The target is a lipid A deacylase from Comamonadaceae, and the sequence used may be just one domain of it. The site is a largely hydrophobic stretch of β-strands, with a more polar patch where the strands give way to a loop.

Target sequence: MKTHRSAPLGAAVFAGVLGLLGAPAHAFEDSARGFYLEGGHAPHGDKGGTDSATVGVTLPWSPRQPVHEGALTSYWDLFASQWHAPALGSGSRNYTQIGAIYTWRYRFDGGSSPWFAEGGVGGTVMDHIYRTPDRTFSTAFQFTEVLGVGRSFGENGKHDLTLRLQHFSNAGIKKPNPGENFVRVRYTYHF

The binder is a 65-residue minibinder that lays two helices across this surface.

Starting sequence: DMTPEERRVARENLGLLLLTVVLFFYSFKHDDNGDDTPEDAEVHRRIMFGMHAVLFAVIGLNLAQ

In silico complex, binder last:
């Protein structure tokens, strides 16, 4: 005999807390769209480097992924980022960047782990040529590559916290091409 | 159990992820921060551009399907 029962209020609270501390082994939202906030730092030069603040959306793009949907998924990452960098001379300067990144995510333990790794490749464009005392880009366009590791948490794994290393380069289309490297932390909410 | 088609798609996407990882480190190492001779630097630029071209081409083909 089978009956469906509602959890008492105390049990619901405990289940919520346990979900926040560590999601159960499945039902992650890798196939749901997301919104994210991300902050980062590029530690170069003697003036403290460049800081960034990014907002973006993630749009799942895995119609051809295995039916074990949690193991290997992919998504488009569309974003706008503000870079705050040392200016030539004195002071600081802001740059606005937009871009798109195609990202593959591998969720460990065959898709059942709250932990995942991801990597992506894309293109970006800035509103000004990036110029700091330490480095100058030759183009407003930059390719980007990203590697990340993260953890999902909360009800149905709707929240992600991801540590990301992100590289920017024009691949030598025009010199100089010193590149830029950020360490970034991303919070994503899936809805 | 995955079907043979699902397994093939999974291997293709894993391969693209691994190529992305290789490109990340290759580009990080070989951007203009280097001790490379002019000849070696040019080879590295061609390799970087080629890897980007392959990745974007395969992504584009997947989108067209």

All structures and outcomes here come from prediction, and none has been measured. Each variant is compared with the parent, the best design up to that point.

T20V is predicted to bind more tightly. In the binder's first helix, T20 rests against target G120, while valine also reaches W104, G119 and V121, and binder L14 gains contact with target L72. Replacing a hydroxyl with a methyl keeps the branched shape and probably suits the nonpolar surface over these glycines. The edit is carried forward.

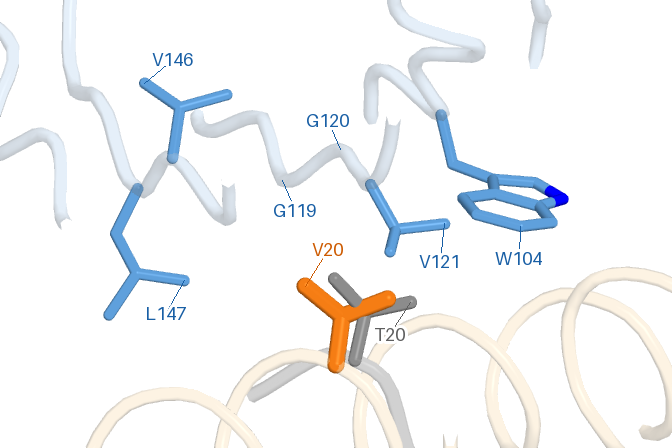
T20V near target W104, G119, G120 and V121, with the old side chain gray, the new one orange and target residues blue. Dashes in these pictures mark polar contacts in a single prediction; the text counts only contacts that most of the models share.

E6D+A41L is predicted to bind far more weakly. In the parent, E6 on the first helix meets target V67, and A41 on the second only grazes target K175. The variant cannot be placed reliably, so no new contacts explain the loss, and this pair alone does not show which edit is responsible.

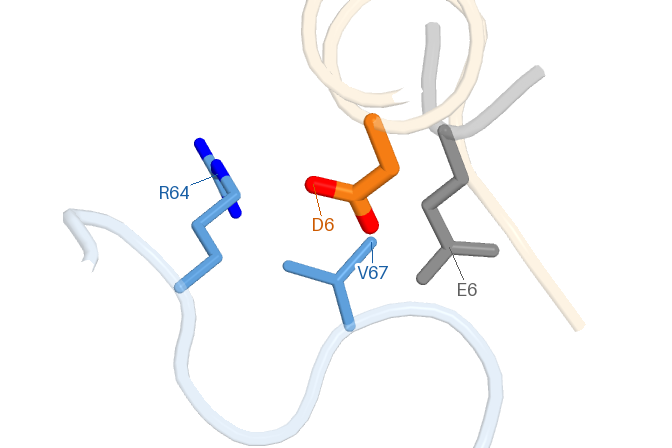
E6D beside target R64 and V67.

V21A+R45K leaves predicted binding about the same. Binder position 21 still touches target L147, and position 45, in the second helix, still lies against target G172. Each replacement preserves the character of the original, nonpolar or positively charged, which may be enough here, although binder V20 loses contact with target V121. The parent stays.

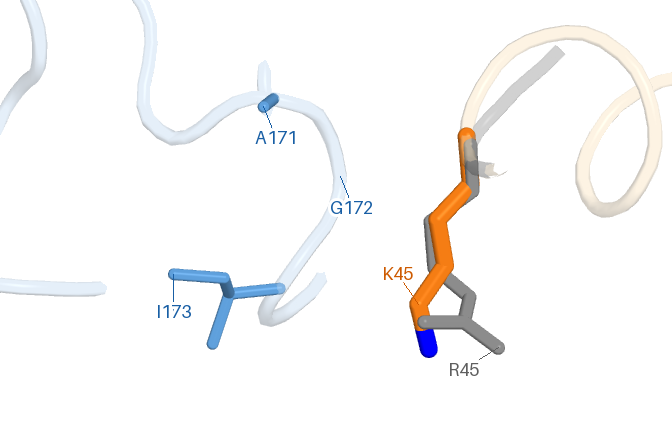
R45K beside target A171, G172 and I173.

V21Y is predicted to bind much more weakly. The parent's valine sits against target L147, whereas the tyrosine variant has no dependable bound arrangement. A plausible reading is that the ring needs more room than exists between helix and strand.

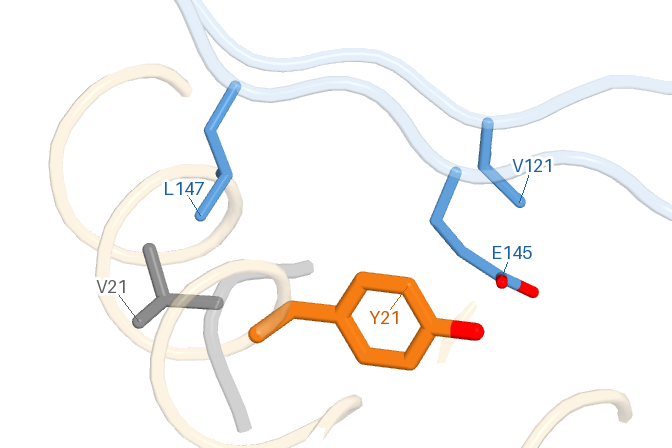
V21Y laid onto the parent's pose, with target V121, E145 and L147.

With D31M, the design is expected to bind far more weakly. D31, in the loop between the binder's helices, hydrogen-bonds to target H167, S169 and N177. Methionine cannot reproduce that network, and the lack of a convincing complex suggests that the aspartate anchors this end of the binder.

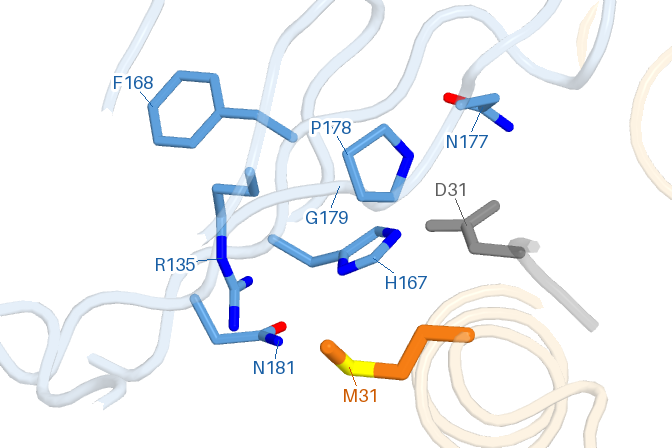
D31M among target H167, N177, P178 and N181.

D31R is predicted to bind more weakly. Arginine lies against target P178 in place of the aspartate's hydrogen bonds, and binder S27 loses its own bonds to target H167 and S169. Polarity alone appears insufficient: the site seems to need a short hydrogen-bond acceptor, and arginine is a long donor.

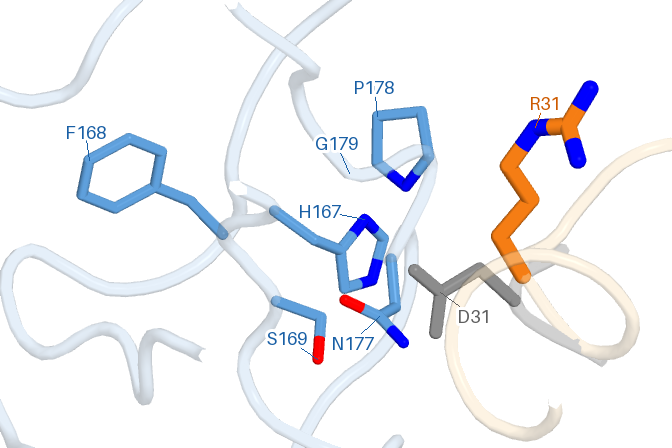
D31R among target H167, S169, N177 and P178.

F49L is modelled as binding more tightly. On the binder's second helix, phenylalanine contacts target I173, and leucine keeps that contact while adding A171. A smaller, branched side chain may follow the contour of this target loop better than a flat ring does. This variant becomes the parent.

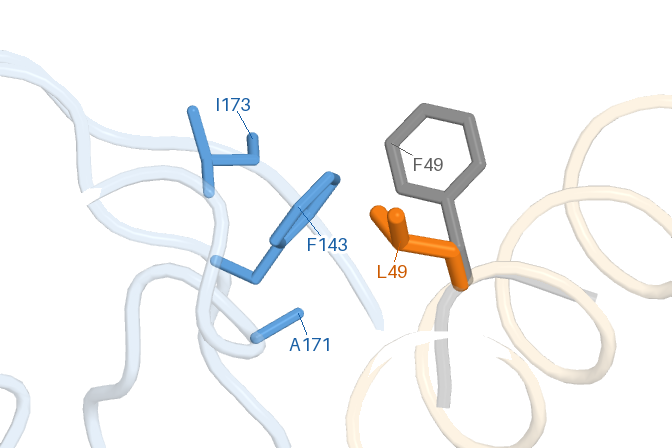
F49L with target F143, A171 and I173.

F28I+G34P is predicted to bind more tightly. Late in the first helix, F28 touches target N181, while isoleucine meets both N181 and H167, although binder S27 loses its hydrogen bond to target S169. Binder position 34 makes no lasting target contact as either glycine or proline. Closer packing at 28 or a stiffer loop at 34 could explain the gain, but the pair does not separate them. Both edits are kept.

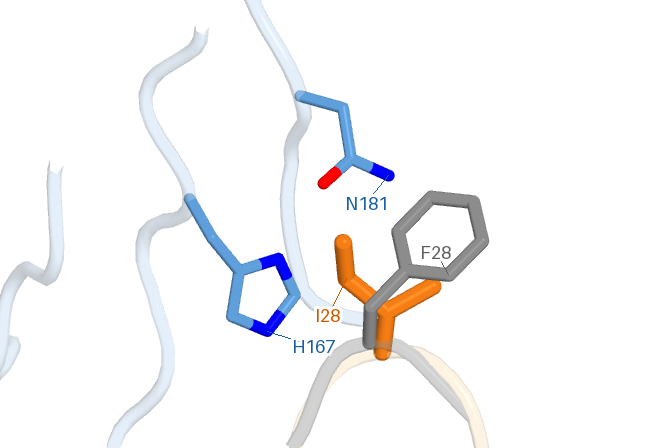
F28I beside target H167 and N181.

L16A is expected to bind more tightly. Both side chains contact target W104 from the first helix. With alanine, binder L55 also reaches W104 and binder N62 hydrogen-bonds to target Y102, while binder V20 and F24 lose touch with target V121 and V146, respectively. Less bulk beside the tryptophan may let the second helix settle closer. The edit joins the parent.

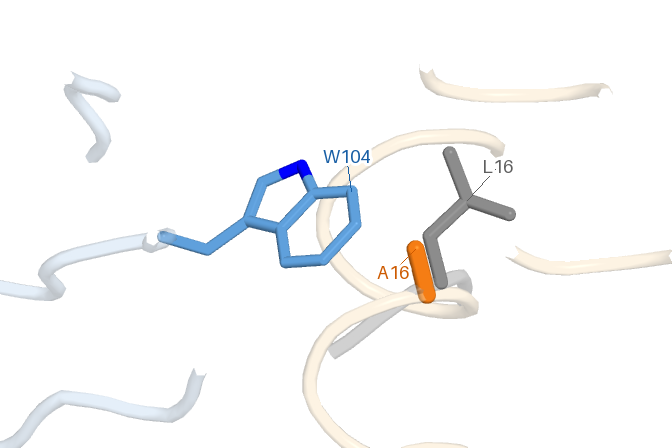
L16A beside target W104.

L23V makes little difference to predicted binding. Valine, like leucine, rests against target E145 from the first helix, though binder L49 loses contact with target A171. The longer side chain seems unnecessary here, but shortening it offers no clear benefit, so L23 stays.

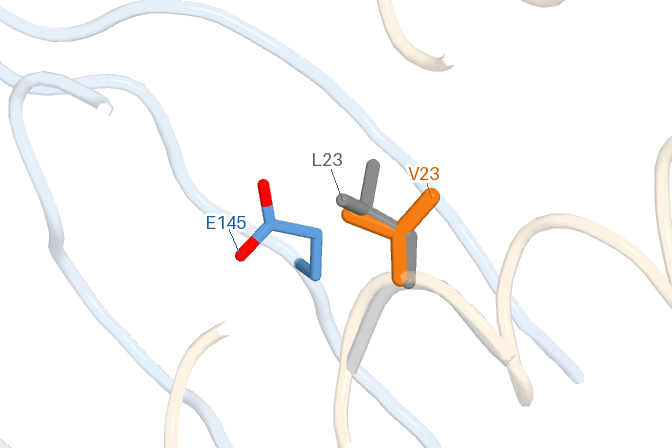
L23V beside target E145.

V21W is predicted to bind far more weakly. Valine fits against target L147, but with tryptophan the binder finds no trustworthy placement. Together with the tyrosine result and the tolerance of alanine in V21A+R45K, this points to a size limit at the position.

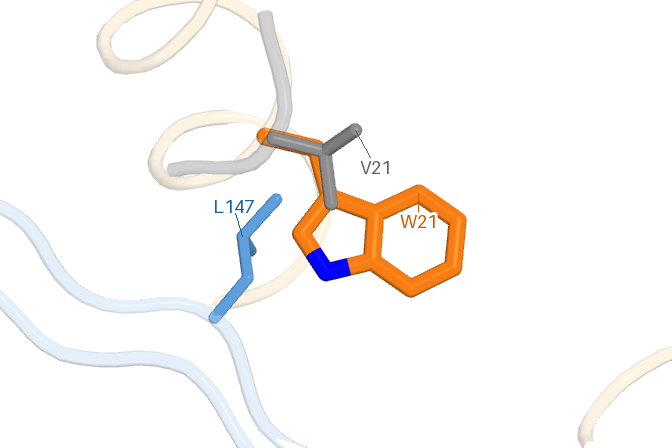
V21W beside target L147.

I28V is predicted to bind about as well as the parent. Valine keeps the contact with target H167 and gives up the one with N181, which suggests that the latter is dispensable when a branched side chain meets the histidine. Isoleucine is retained.

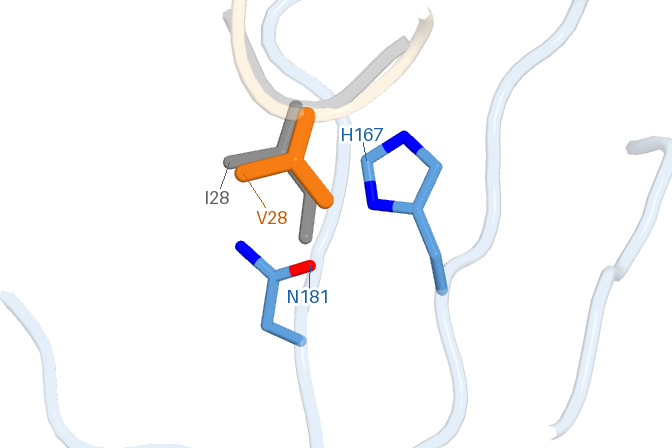
I28V with target H167 and N181.

I59K is modelled as binding more weakly. On the second helix, I59 nestles among target W76, Y102 and W104. Lysine loses W104, and binder L63 loses target W76. New contacts from binder L49 to target F143 and binder V58 to target W104 do not compensate, even with a hydrogen bond from binder N13 to target Q65. The likely cost is putting a flexible, charged side chain in an aromatic patch that isoleucine fills well.

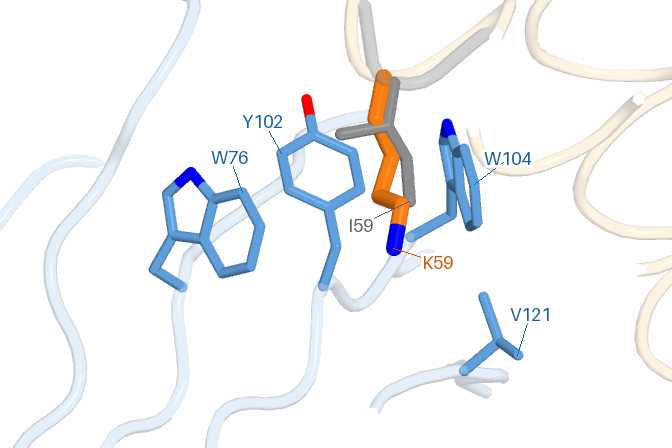
I59K among target W76, Y102, W104 and V121.

R7Y leaves predicted binding essentially unchanged. Neither arginine nor tyrosine makes a persistent target contact from this early position in the first helix, which probably explains why so different a side chain has so little effect. The edit is not kept.

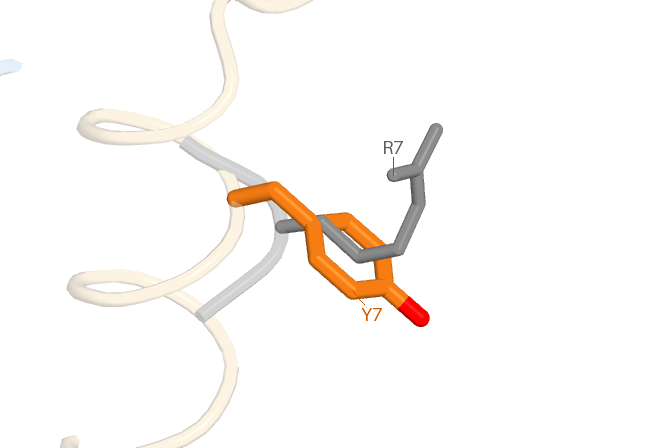
R7Y on the binder, with no target residue near enough to draw.

L14G is predicted to bind much as the parent does. Leucine, in the first helix, leans on target L72, which glycine only brushes. That contact appears to contribute little, and glycine's usual cost to helix stability is not evident in this result. Leucine stays.

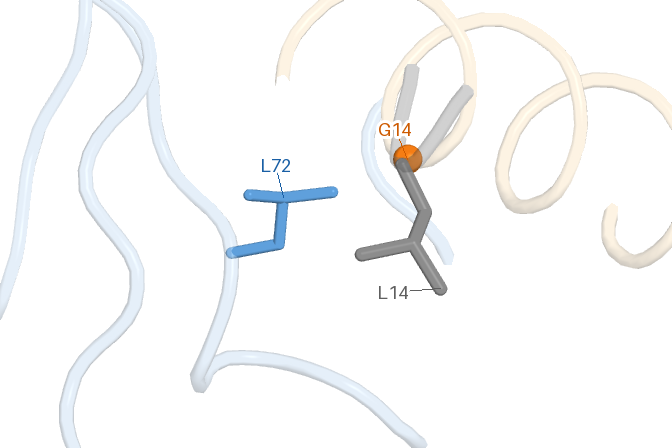
L14G beside target L72.

E6D on its own has no clear effect on predicted binding. Glutamate now only skims target V67, whereas aspartate forms a salt bridge with target R64 that brings no evident gain, and the edit is dropped. The result casts suspicion on A41L, or on the combination, in the earlier pair, although the parent has changed since then.

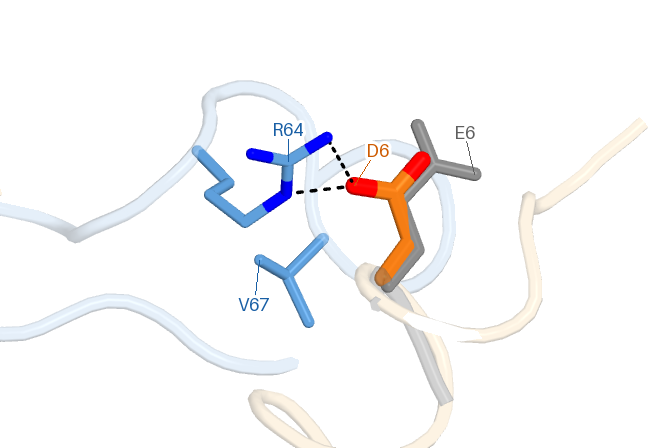
E6D with target R64 and V67.

With M2D, predicted binding is about the same. Near the binder's N-terminus, methionine makes glancing contact with target V67, and aspartate makes none that lasts. There seems to be little to lose here, and the parent is unchanged.

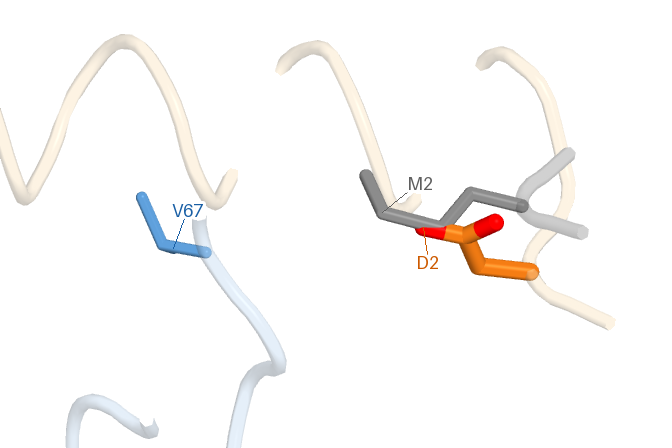
M2D near target V67.

V21A alone is predicted to bind on a par with the parent. Alanine maintains valine's contact with target L147, as it does when paired with R45K. The position thus appears to tolerate trimming far better than added aromatic bulk. Valine is retained.

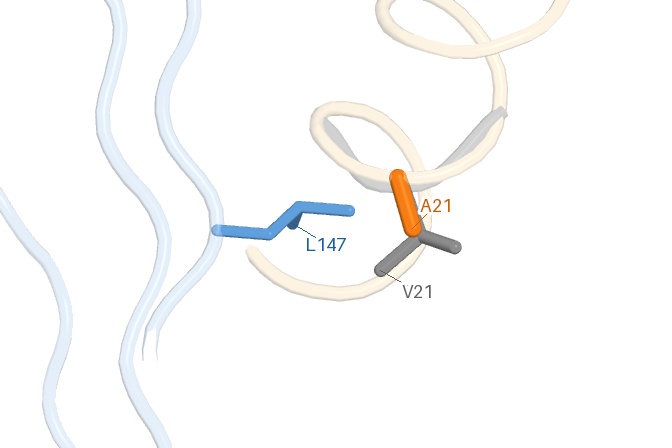
V21A beside target L147.

The best design overall is L16A+T20V+F28I+G34P+F49L. It is predicted to bind far more tightly than the start, and its interface is modelled with confidence.

Final sequence: DMTPEERRVARENLGALLLVVVLFFYSIKHDDNPDDTPEDAEVHRRIMLGMHAVLFAVIGLNLAQ

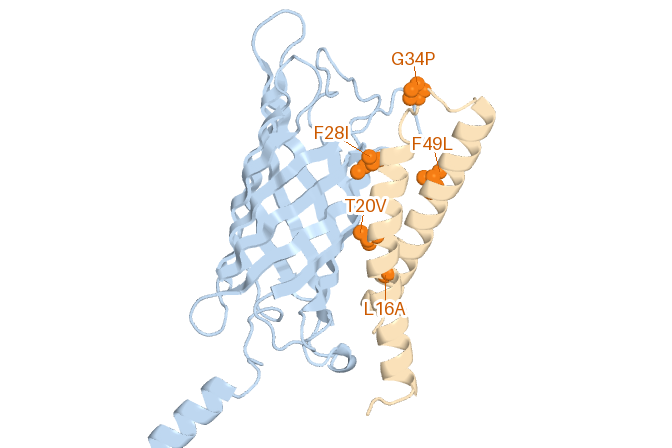
The final complex, with the target pale blue, the binder pale orange and the side chains that differ from the start as orange spheres.

The predictions favor a binder that covers this target's strands with closely fitted nonpolar side chains. Around target W104, G119 and G120, that means alanine over leucine at binder position 16 and valine over threonine at 20. Position 21 does best small, as valine or alanine, against target L147. On the second helix, leucine at 49 suits target A171 and I173, and isoleucine at 59 suits the aromatic cluster of target W76, Y102 and W104. Isoleucine or valine serves at binder position 28 beside target H167, though both are seen only with proline at 34.

At the polar end of the site, the predictions favor aspartate at binder position 31, hydrogen-bonded to target H167, S169 and N177. The final model also has binder D32 in a salt bridge with target K175, binder H52 hydrogen-bonded to target E145, and binder F24 lying across the strands around target L147 and L165, but no variant tests their importance. Binder positions 2, 6, 7, 14 and 23 tolerate the single edits tried. The changes to avoid are large aromatics at 21, loss of the aspartate at 31, lysine at 59 and, less certainly, leucine at 41.